Client: The target is a bacterial DUF5615 family PIN-like protein: MNFLVDAQLPRRMTGWLTDSGGDAIHTLDLPESNRTTDDQVIEVADREQRVIVTKDADFVDGHILHGRPARLC

The starting antibody Fv, numbered sequentially along each chain, is: VH: EVQLVESGGGLVQPGGSLRLSCAASGFSVSDDDVHWVRQAPGKGLEWVARILPSRGVTNYADSVKGRFTISADTSKNTAYLQMNSLRAEDTAVYYCARSDRSKYGLPFDYWGQGTLVTVSS VL: DIQMTQSPSSLSASVGDRVTITCRASQDIYDELAWYQQKPGKAPKLLIYSADTLESGVPSRFSGSGSGTDFTLTISSLQPEDFATYYCQQLFGAPLTFGQGTKVEIK

Predicted starting complex, target first:
């Protein structure tokens, strides 16, 4: 399972997720880094087939309303 | 042995341009983040820019955005800082530094010795 | 932007003293903080990363602690080579800001 860790969460979480047998990147590895919008995070997650790891309710609301990204946790 | 060597500093008038180089050895710039950090005379450290070549990502401090461009040439294992529209407040020693992506928190574990940029009439 | 505030800005101490420097972040940065030492005319040198992890080759008299917003660098017994300026840096979000520095001087 592949992950995209939201900018509000620490980068070391990518190591925890890869230790569990997945691939993980952080939002700081994206072109806009910590200024990446929720829509841009969702677009990358859909394109690269990654599960978004977040505590942000706006991602959850966006997923519910638009069916994107395909996976959220 | 990891090494970073800056070059290209010098005296330039306001509004001028200068390109700094950061030649790396002992690691590939394509594997890690490379940063520029500056220090004005008698002042503290200021982060300037970052490049992550593996994803094509660049980031800039607001004070230099639109004027400075960080880039890398992986075939030469070298990063660059193109500085345009220089101002007196850009006067500083410019360091390049590496973040080893295998270390949690991505600390700047290797630094060059710096190159001096003086912006003066 | 995340502001990093170091305290004190300078201090005077004697060889053998215990020295404590603090750094406060304007928001939660978890443990994504590093400490650097800089001597005049030299590049900064990494001491501590991830708030409390000692970089290889750094003497064990240096230690770091804290998480969230409040962080501490401790030198347990100051040596002559420790007179320098110390910086904290947050690595949680761009811009990757430094504290203003703490100059440690001989008393």
């Amino acid at each position: 399972m592949n992950f995209l860790v939201d900018a509000q969460l620490p980068r070391r979480m990518t190591g925890w997720l890869t230790d569990s047998g997945g691939d993980a990147i952080h939002t700081l590895d994206l072109p806009e880094s910590n200024r990446t919008t929720d829509d841009q995070v969702i677009e990358v997650a859909d394109r690269e087939q990654r599960v978004i790891v977040t505590k942000d309710a706006d991602f959850v609301d966006g997923h519910i309303l638009h069916g994107r990204p395909a996976r959220l946790c | 042995e990891v090494q970073l060597v800056e070059s290209g500093g010098g005296l330039v008038q306001p509004g001028g341009s200068l390109r700094l180089s950061c030649a790396a050895s002992g690691f590939s710039v394509s594997d890690d983040d490379v940063h520029w950090v500056r220090q004005a005379p008698g002042k503290g450290l200021e982060w300037v820019a970052r490049i992550l070549p593996s994803r094509g990502v660049t980031n800039y401090a607001d004070s230099v955005k639109g004027r400075f461009t960080i880039s890398a040439d992986t075939s030469k294992n070298t990063a660059y800082l193109q500085m345009n529209s220089l101002r007196a407040e850009d006067t500083a020693v410019y360091y390049c530094a590496r973040s080893d992506r295998s270390k949690y928190g991505l600390p700047f574990d290797y630094w060059g010795q710096g190159t001096l940029v003086t912006v003066s009439s | 932007d995340i502001q990093m505030t170091q305290s004190p800005s300078s201090l005077s101490a004697s060889v053998g003293d215990r020295v404590t420097i603090t750094c406060r972040a304007s928001q939660d940065i978890y443990d994504e903080l590093a400490w650097y030492q800089q001597k005049p005319g030299k590049a900064p040198k990494l001491l501590i990363y991830s708030a409390d992890t000692l970089e290889s080759g750094v003497p064990s008299r240096f230690s770091g602690s804290g998480s969230g917003t409040d962080f501490t660098l401790t030198i347990s017994s100051l040596q002559p080579e420790d007179f320098a300026t110390y910086y904290c840096q947050q690595l949680f979000g761009a811009p990757l800001t430094f504290g203003q520095g703490t100059k440690v001087e001989i008393k």

Consultant: All structures and outcomes here are computed rather than measured, with binding changes reflecting how a prediction model rates each variant's interface.

Client: What does H:N59F do in heavy-chain CDR-H2?

Consultant: It ranks lower than the start. Neither design has a reliable predicted pose, so contacts cannot say why. H:Asn59 stays.

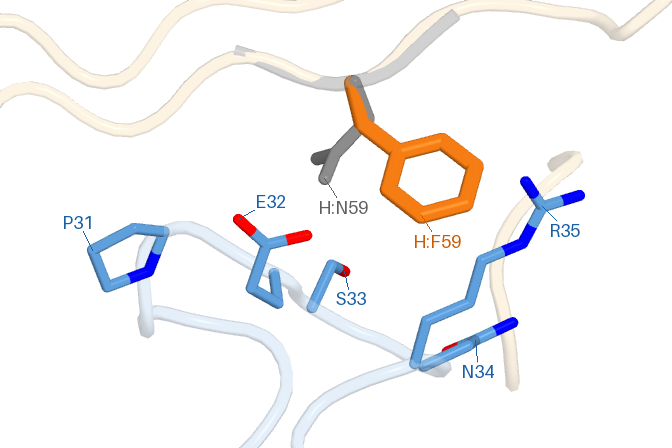
H:N59F near target residues Pro31 to Arg35, with the old side chain gray, the new one orange and the target's residues blue. These views use one predicted model apiece and draw its polar contacts as dashes; the discussion ignores those that don't recur across predictions.

Client: And H:R55H, in the same loop?

Consultant: The calculation disfavors it. Histidine is shorter and mostly uncharged, but with the pose still uncertain, no particular interaction can be blamed.

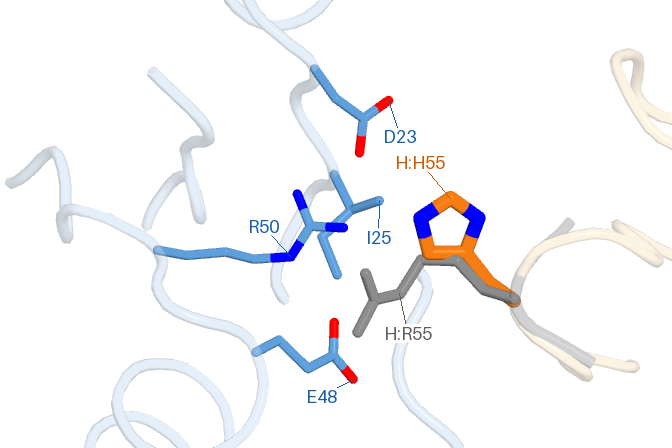
H:R55H, with the old binder overlaid on the new pose, near target Asp23, Ile25, Glu48 and Arg50.

Client: What about L:S50T with L:A94I, in the light chain?

Consultant: The pair is predicted to bind far better and becomes the current lead. A credible pose emerges, in which L:Thr50 in CDR-L2 grazes target Arg12 and the backbone of L:Ile94 in CDR-L3 hydrogen-bonds to target Asn34. Both side chains are beta-branched and might steady their loops, but this variant cannot apportion the credit.

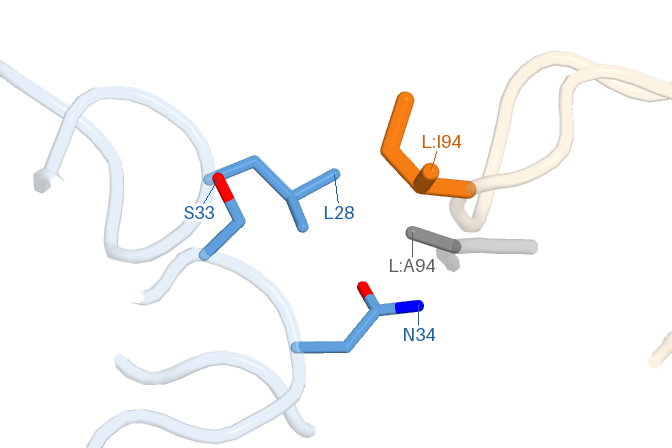
L:A94I beside target Leu28, Ser33 and Asn34.

Client: How does H:R101K with L:E32N fare?

Consultant: It ranks far lower, and the pose becomes unreliable. In the current lead, H:Arg101 in CDR-H3 forms a salt bridge with target Asp29. L:Glu32 in CDR-L1 lies against target Pro10 and Arg11 and hydrogen-bonds to the backbone of Arg11 and Arg12. Lysine changes the bonding geometry, while asparagine sacrifices reach and charge; either could be responsible.

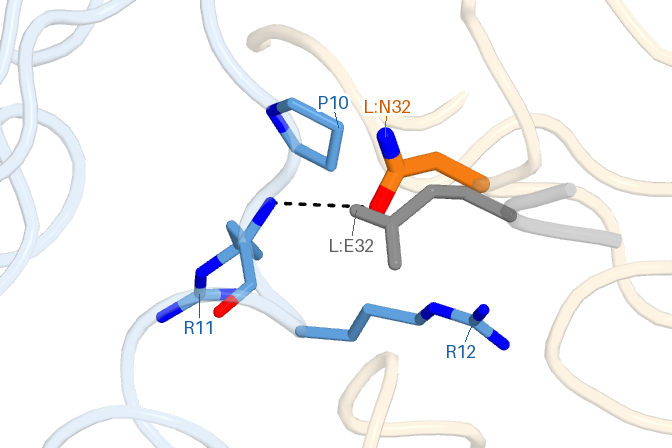
L:E32N beside target Pro10, Arg11 and Arg12.

Client: What happens with L:L91V in CDR-L3?

Consultant: Predicted binding worsens. The backbone hydrogen bond to target Arg11 survives, but neighboring L:Phe92 loses contact with target Gln8. Valine's branching close to the backbone may shift the loop.

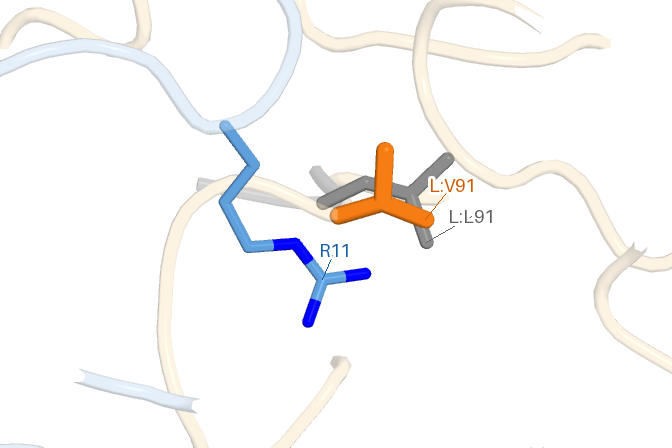
L:L91V beside target Arg11.

Client: And L:L96E, further along that loop?

Consultant: This substitution is predicted to improve binding and joins the current lead. Leucine only brushes target Arg11, whereas glutamate forms a salt bridge with it, plausibly giving that positive charge a partner it needs. L:Ile94 also settles against target Leu28.

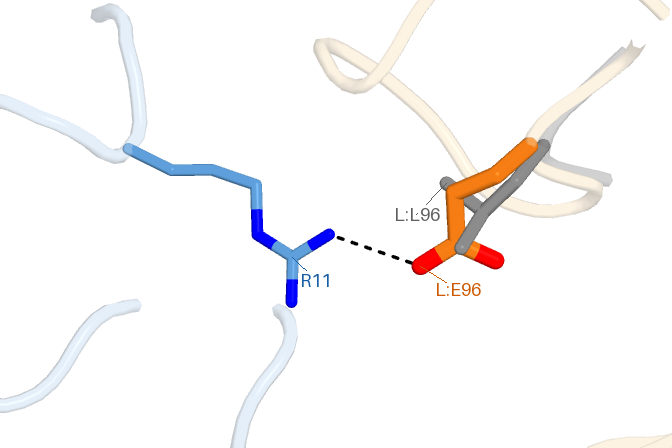
L:L96E beside target Arg11.

Client: What do H:Y104M and H:L106W do together in CDR-H3?

Consultant: The ranking is about the same, so neither is kept. Methionine retains tyrosine's contacts with target Arg12 and Gly15 but loses Trp16 and Asp19, including the hydrogen bond to Asp19. Tryptophan extends leucine's contact with target Arg11 to His26 and Leu28. Gains and losses may cancel.

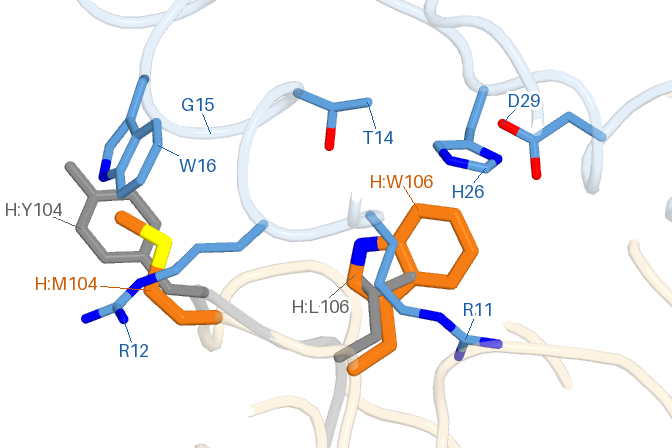
H:Y104M and H:L106W among target Arg11, Arg12, Gly15, Trp16, His26 and nearby residues.

Client: How about L:P95T with L:E96L?

Consultant: That is a far poorer predicted binder, with no dependable pose. Restoring leucine removes the charge that pairs with target Arg11. L:Pro95 makes no consistent target contact, but its rigid ring may shape CDR-L3, so replacing it could add to the loss.

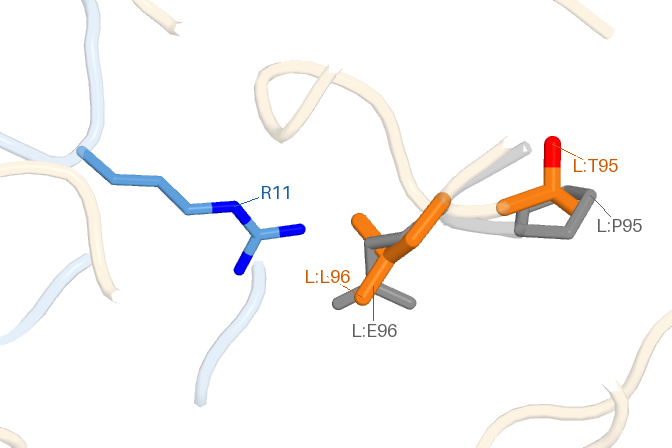
L:P95T and L:E96L near target Arg11.

Client: What does L:G93H change?

Consultant: Predicted binding is essentially unchanged. Glycine skims target Leu28, while histidine rests against target Asn34. There seems to be room for a side chain but little benefit, and L:Gly93 stays.

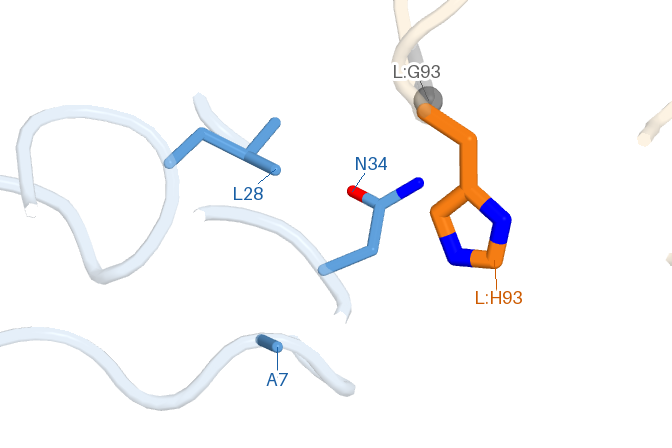
L:G93H near target Ala7, Leu28 and Asn34.

Client: And H:R50N combined with L:E32Q?

Consultant: The calculation strongly disfavors it, and the pose is no longer trustworthy. H:Arg50 in CDR-H2 has a salt bridge to target Asp29 and a hydrogen bond to the Leu28 backbone, despite sitting near positive Arg11. Asparagine lacks its length and charge. Glutamine keeps the size of L:Glu32 but may bond less well to the target's Arg11 and Arg12 backbone. Both large losses involving L:Glu32 also alter a partner of Asp29, so the causes remain entangled.

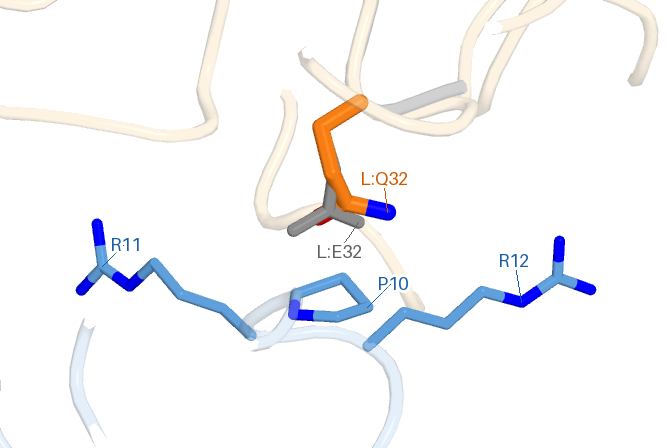
L:E32Q beside target Pro10, Arg11 and Arg12.

Client: What about H:R55G with L:E96D?

Consultant: This variant ranks lower. H:Arg55 lies along target Ile25 and Asp29, hydrogen-bonds to the Asp29 backbone and forms a salt bridge with Glu48, though it is also near the target's positive Arg50. Glycine gives all of that up. L:Asp96 still pairs with target Arg11, and the L:Gly93 backbone gains a bond to it, so the missing arginine is the likelier cause, though it is not isolated.

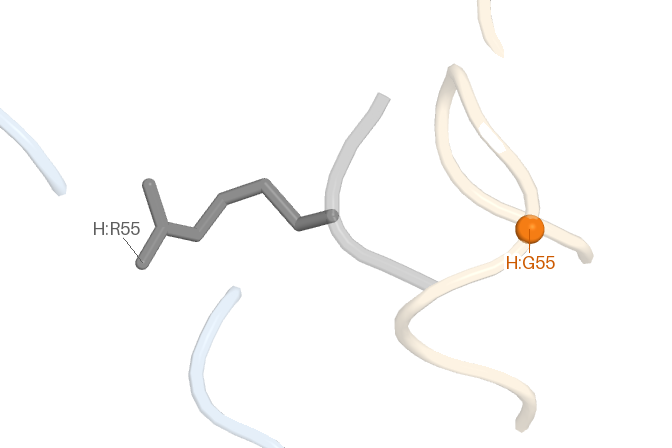
H:R55G, with the old binder overlaid on the new pose and no target residue close enough to draw.

Client: Does L:Y30F in CDR-L1 make a difference?

Consultant: It ranks about level with the current lead. Removing the hydroxyl costs hydrogen bonds to target Lys55 and the Gln8 backbone, while the ring stays against Pro10. Those bonds apparently add little, perhaps because water can replace them. Tyrosine is retained.

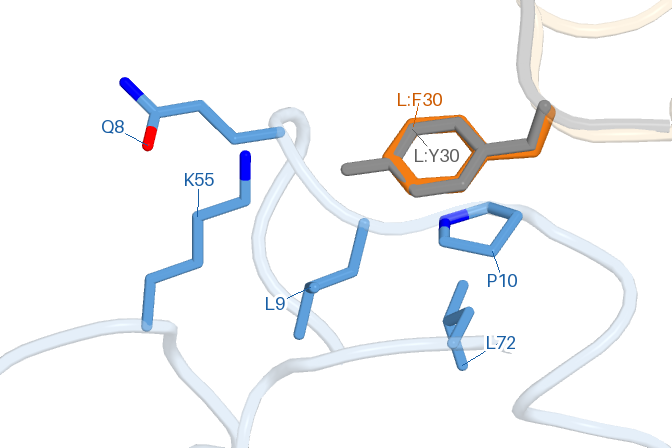
L:Y30F near target Gln8, Pro10 and Lys55.

Client: What if L:I94A restores the original alanine?

Consultant: That is predicted to impair binding. The backbone still bonds to target Asn34, but alanine no longer reaches Leu28. This isolates a contribution from isoleucine, probably through burying hydrophobic surface.

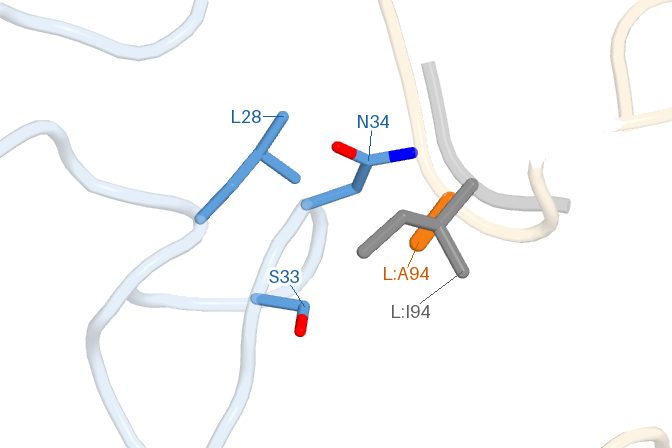
L:I94A beside target Leu28, Ser33 and Asn34.

Client: And moving the glutamate, with L:L91E and L:E96L?

Consultant: The variant is predicted to bind worse. L:Glu91 makes only glancing contact with target Arg11, like the leucine it replaces, and L:Leu96 loses the salt bridge. H:Tyr104 gains a backbone bond to Arg11 but leaves target Trp16 and Asp19. The acid's placement seems to matter more than the loop's net charge.

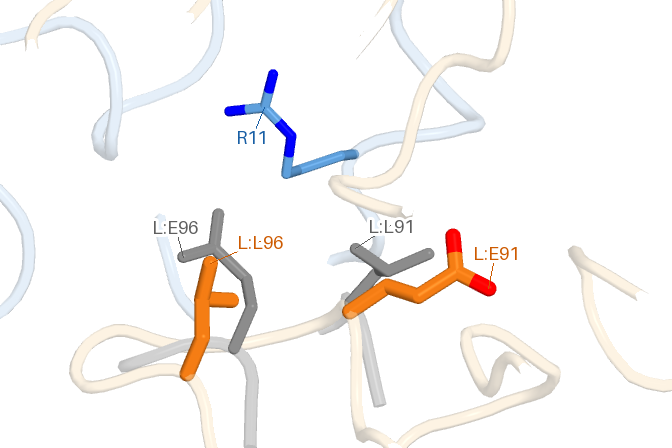
L:L91E and L:E96L near target Arg11.

Client: What does H:P107E do in CDR-H3?

Consultant: The calculation favors it, and it enters the current lead. Neither proline nor glutamate contacts the target consistently, so the effect looks indirect. H:Leu106 gains contact with target Arg12, and H:Tyr104 trades Trp16 and Asp19 for Thr18. Removing proline may let the loop resettle, or the negative charge may suit this arginine-rich patch from a distance.

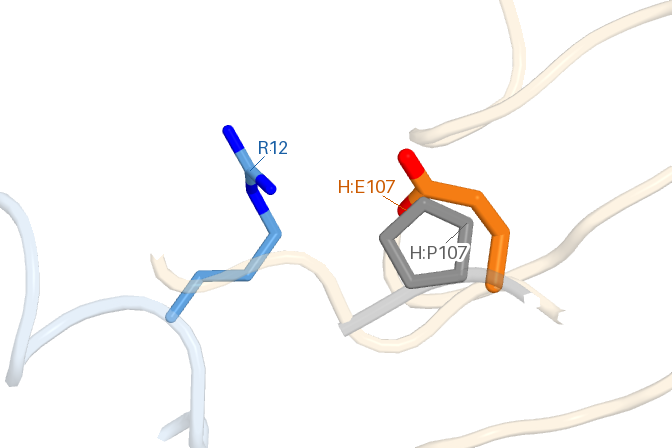
H:P107E near target Arg12.

Client: How do H:N59F and L:G93H fare together on this background?

Consultant: They rank far lower. H:Phe59 replaces asparagine's hydrogen bond to target Ser33 with contacts to Asp29, Leu30 and Ser33, while L:His93 lightly touches target Ala7, Leu28 and Asn34. H:Arg50 and H:Arg55 lose their bonds to the target backbone, and H:Arg55 leaves Ile25. The added bulk may dislodge CDR-H2.

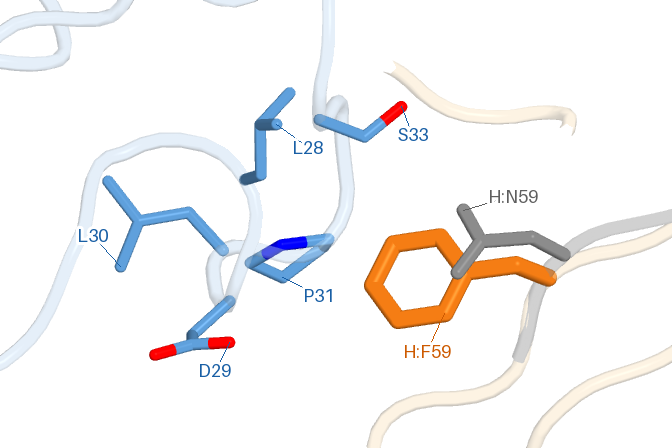
H:N59F near target Leu28, Asp29, Leu30, Pro31 and Ser33.

Client: What about L:L91Y?

Consultant: It is a poorer predicted binder. The backbone bond to target Arg11 gives way to a faint contact, and the L:Glu96 salt bridge disappears. H:Leu106 and L:Glu32 lose packing against target Arg12, and H:Arg101 ends up near the like-charged Arg11. The large ring seems to disturb the arrangement around both target arginines.

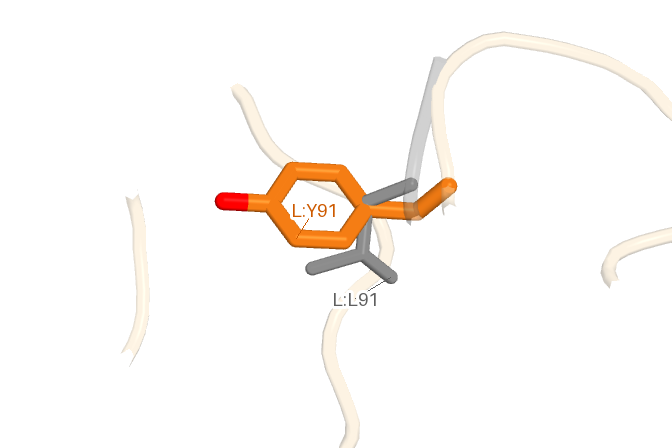
L:L91Y, with no target residue close enough to draw.

Client: And H:N59F alone on the current lead?

Consultant: It ranks lower. The ring meets target Leu28, Asp29 and Ser33, but the hydrogen bond to Ser33 goes. H:Arg55 loses its packing and backbone bond with Asp29, H:Val57 leaves target Leu30, and H:Arg101 nears target Arg11. Phenylalanine seems to disrupt more than it adds. The steeper drop alongside L:G93H suggests histidine compounds the problem, despite being neutral earlier.

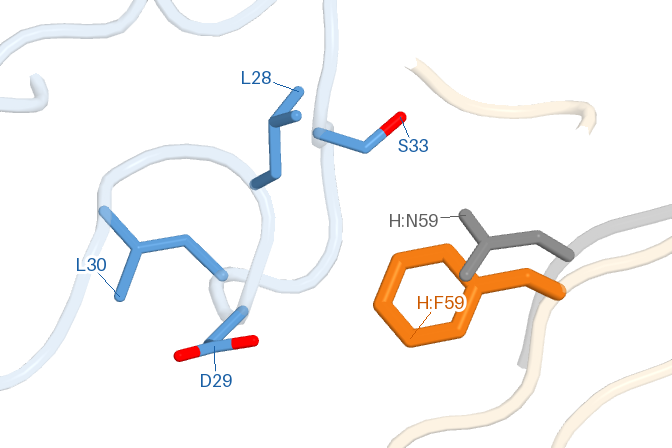
H:N59F near target Leu28, Asp29, Leu30 and Ser33.

Client: Which design is best overall?

Consultant: The one carrying L:S50T, L:A94I, L:L96E and H:P107E. It is predicted to bind far better than the start, with moderate confidence in its interface.

Its sequence is: VH: EVQLVESGGGLVQPGGSLRLSCAASGFSVSDDDVHWVRQAPGKGLEWVARILPSRGVTNYADSVKGRFTISADTSKNTAYLQMNSLRAEDTAVYYCARSDRSKYGLEFDYWGQGTLVTVSS VL: DIQMTQSPSSLSASVGDRVTITCRASQDIYDELAWYQQKPGKAPKLLIYTADTLESGVPSRFSGSGSGTDFTLTISSLQPEDFATYYCQQLFGIPETFGQGTKVEIK

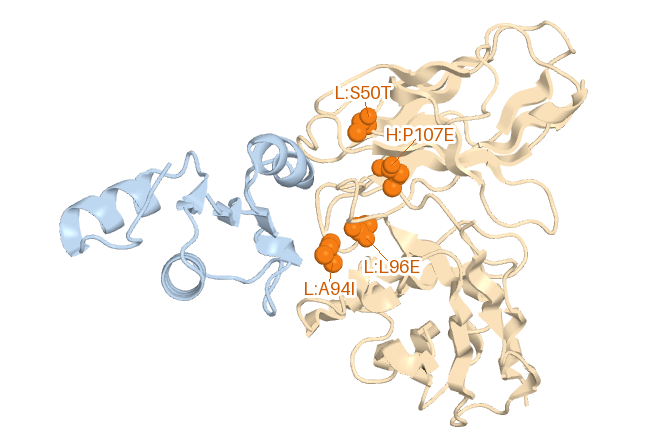
The final complex, with the target pale blue, the binder pale orange and side chains that differ from the start as orange spheres.

Client: What does this target want from a binder?

Consultant: The predictions favor well-placed acids around the target's Arg11 and Arg12: L:Glu96 for a salt bridge to Arg11, and L:Glu32 for bonds to their backbone. Glutamate also beats proline at H:107, apparently indirectly. On the acidic side, they favor keeping H:Arg50 and H:Arg101 against target Asp29, and H:Arg55 against Glu48. The evidence for L:Glu32, H:Arg50 and H:Arg101 comes only from paired substitutions.

Target Leu28 appears to want a sizable hydrophobic partner such as L:Ile94, and Ser33 a small polar one such as H:Asn59. An aromatic ring at L:30 covers target Pro10, with its hydroxyl optional.

The calculation disfavors phenylalanine at H:59, valine or tyrosine in place of L:Leu91, moving the acid from L:96 to L:91, and variants that strip the charged anchors. Extra bulk is best avoided wherever it may displace the polar contacts around target Arg11 and Asp29.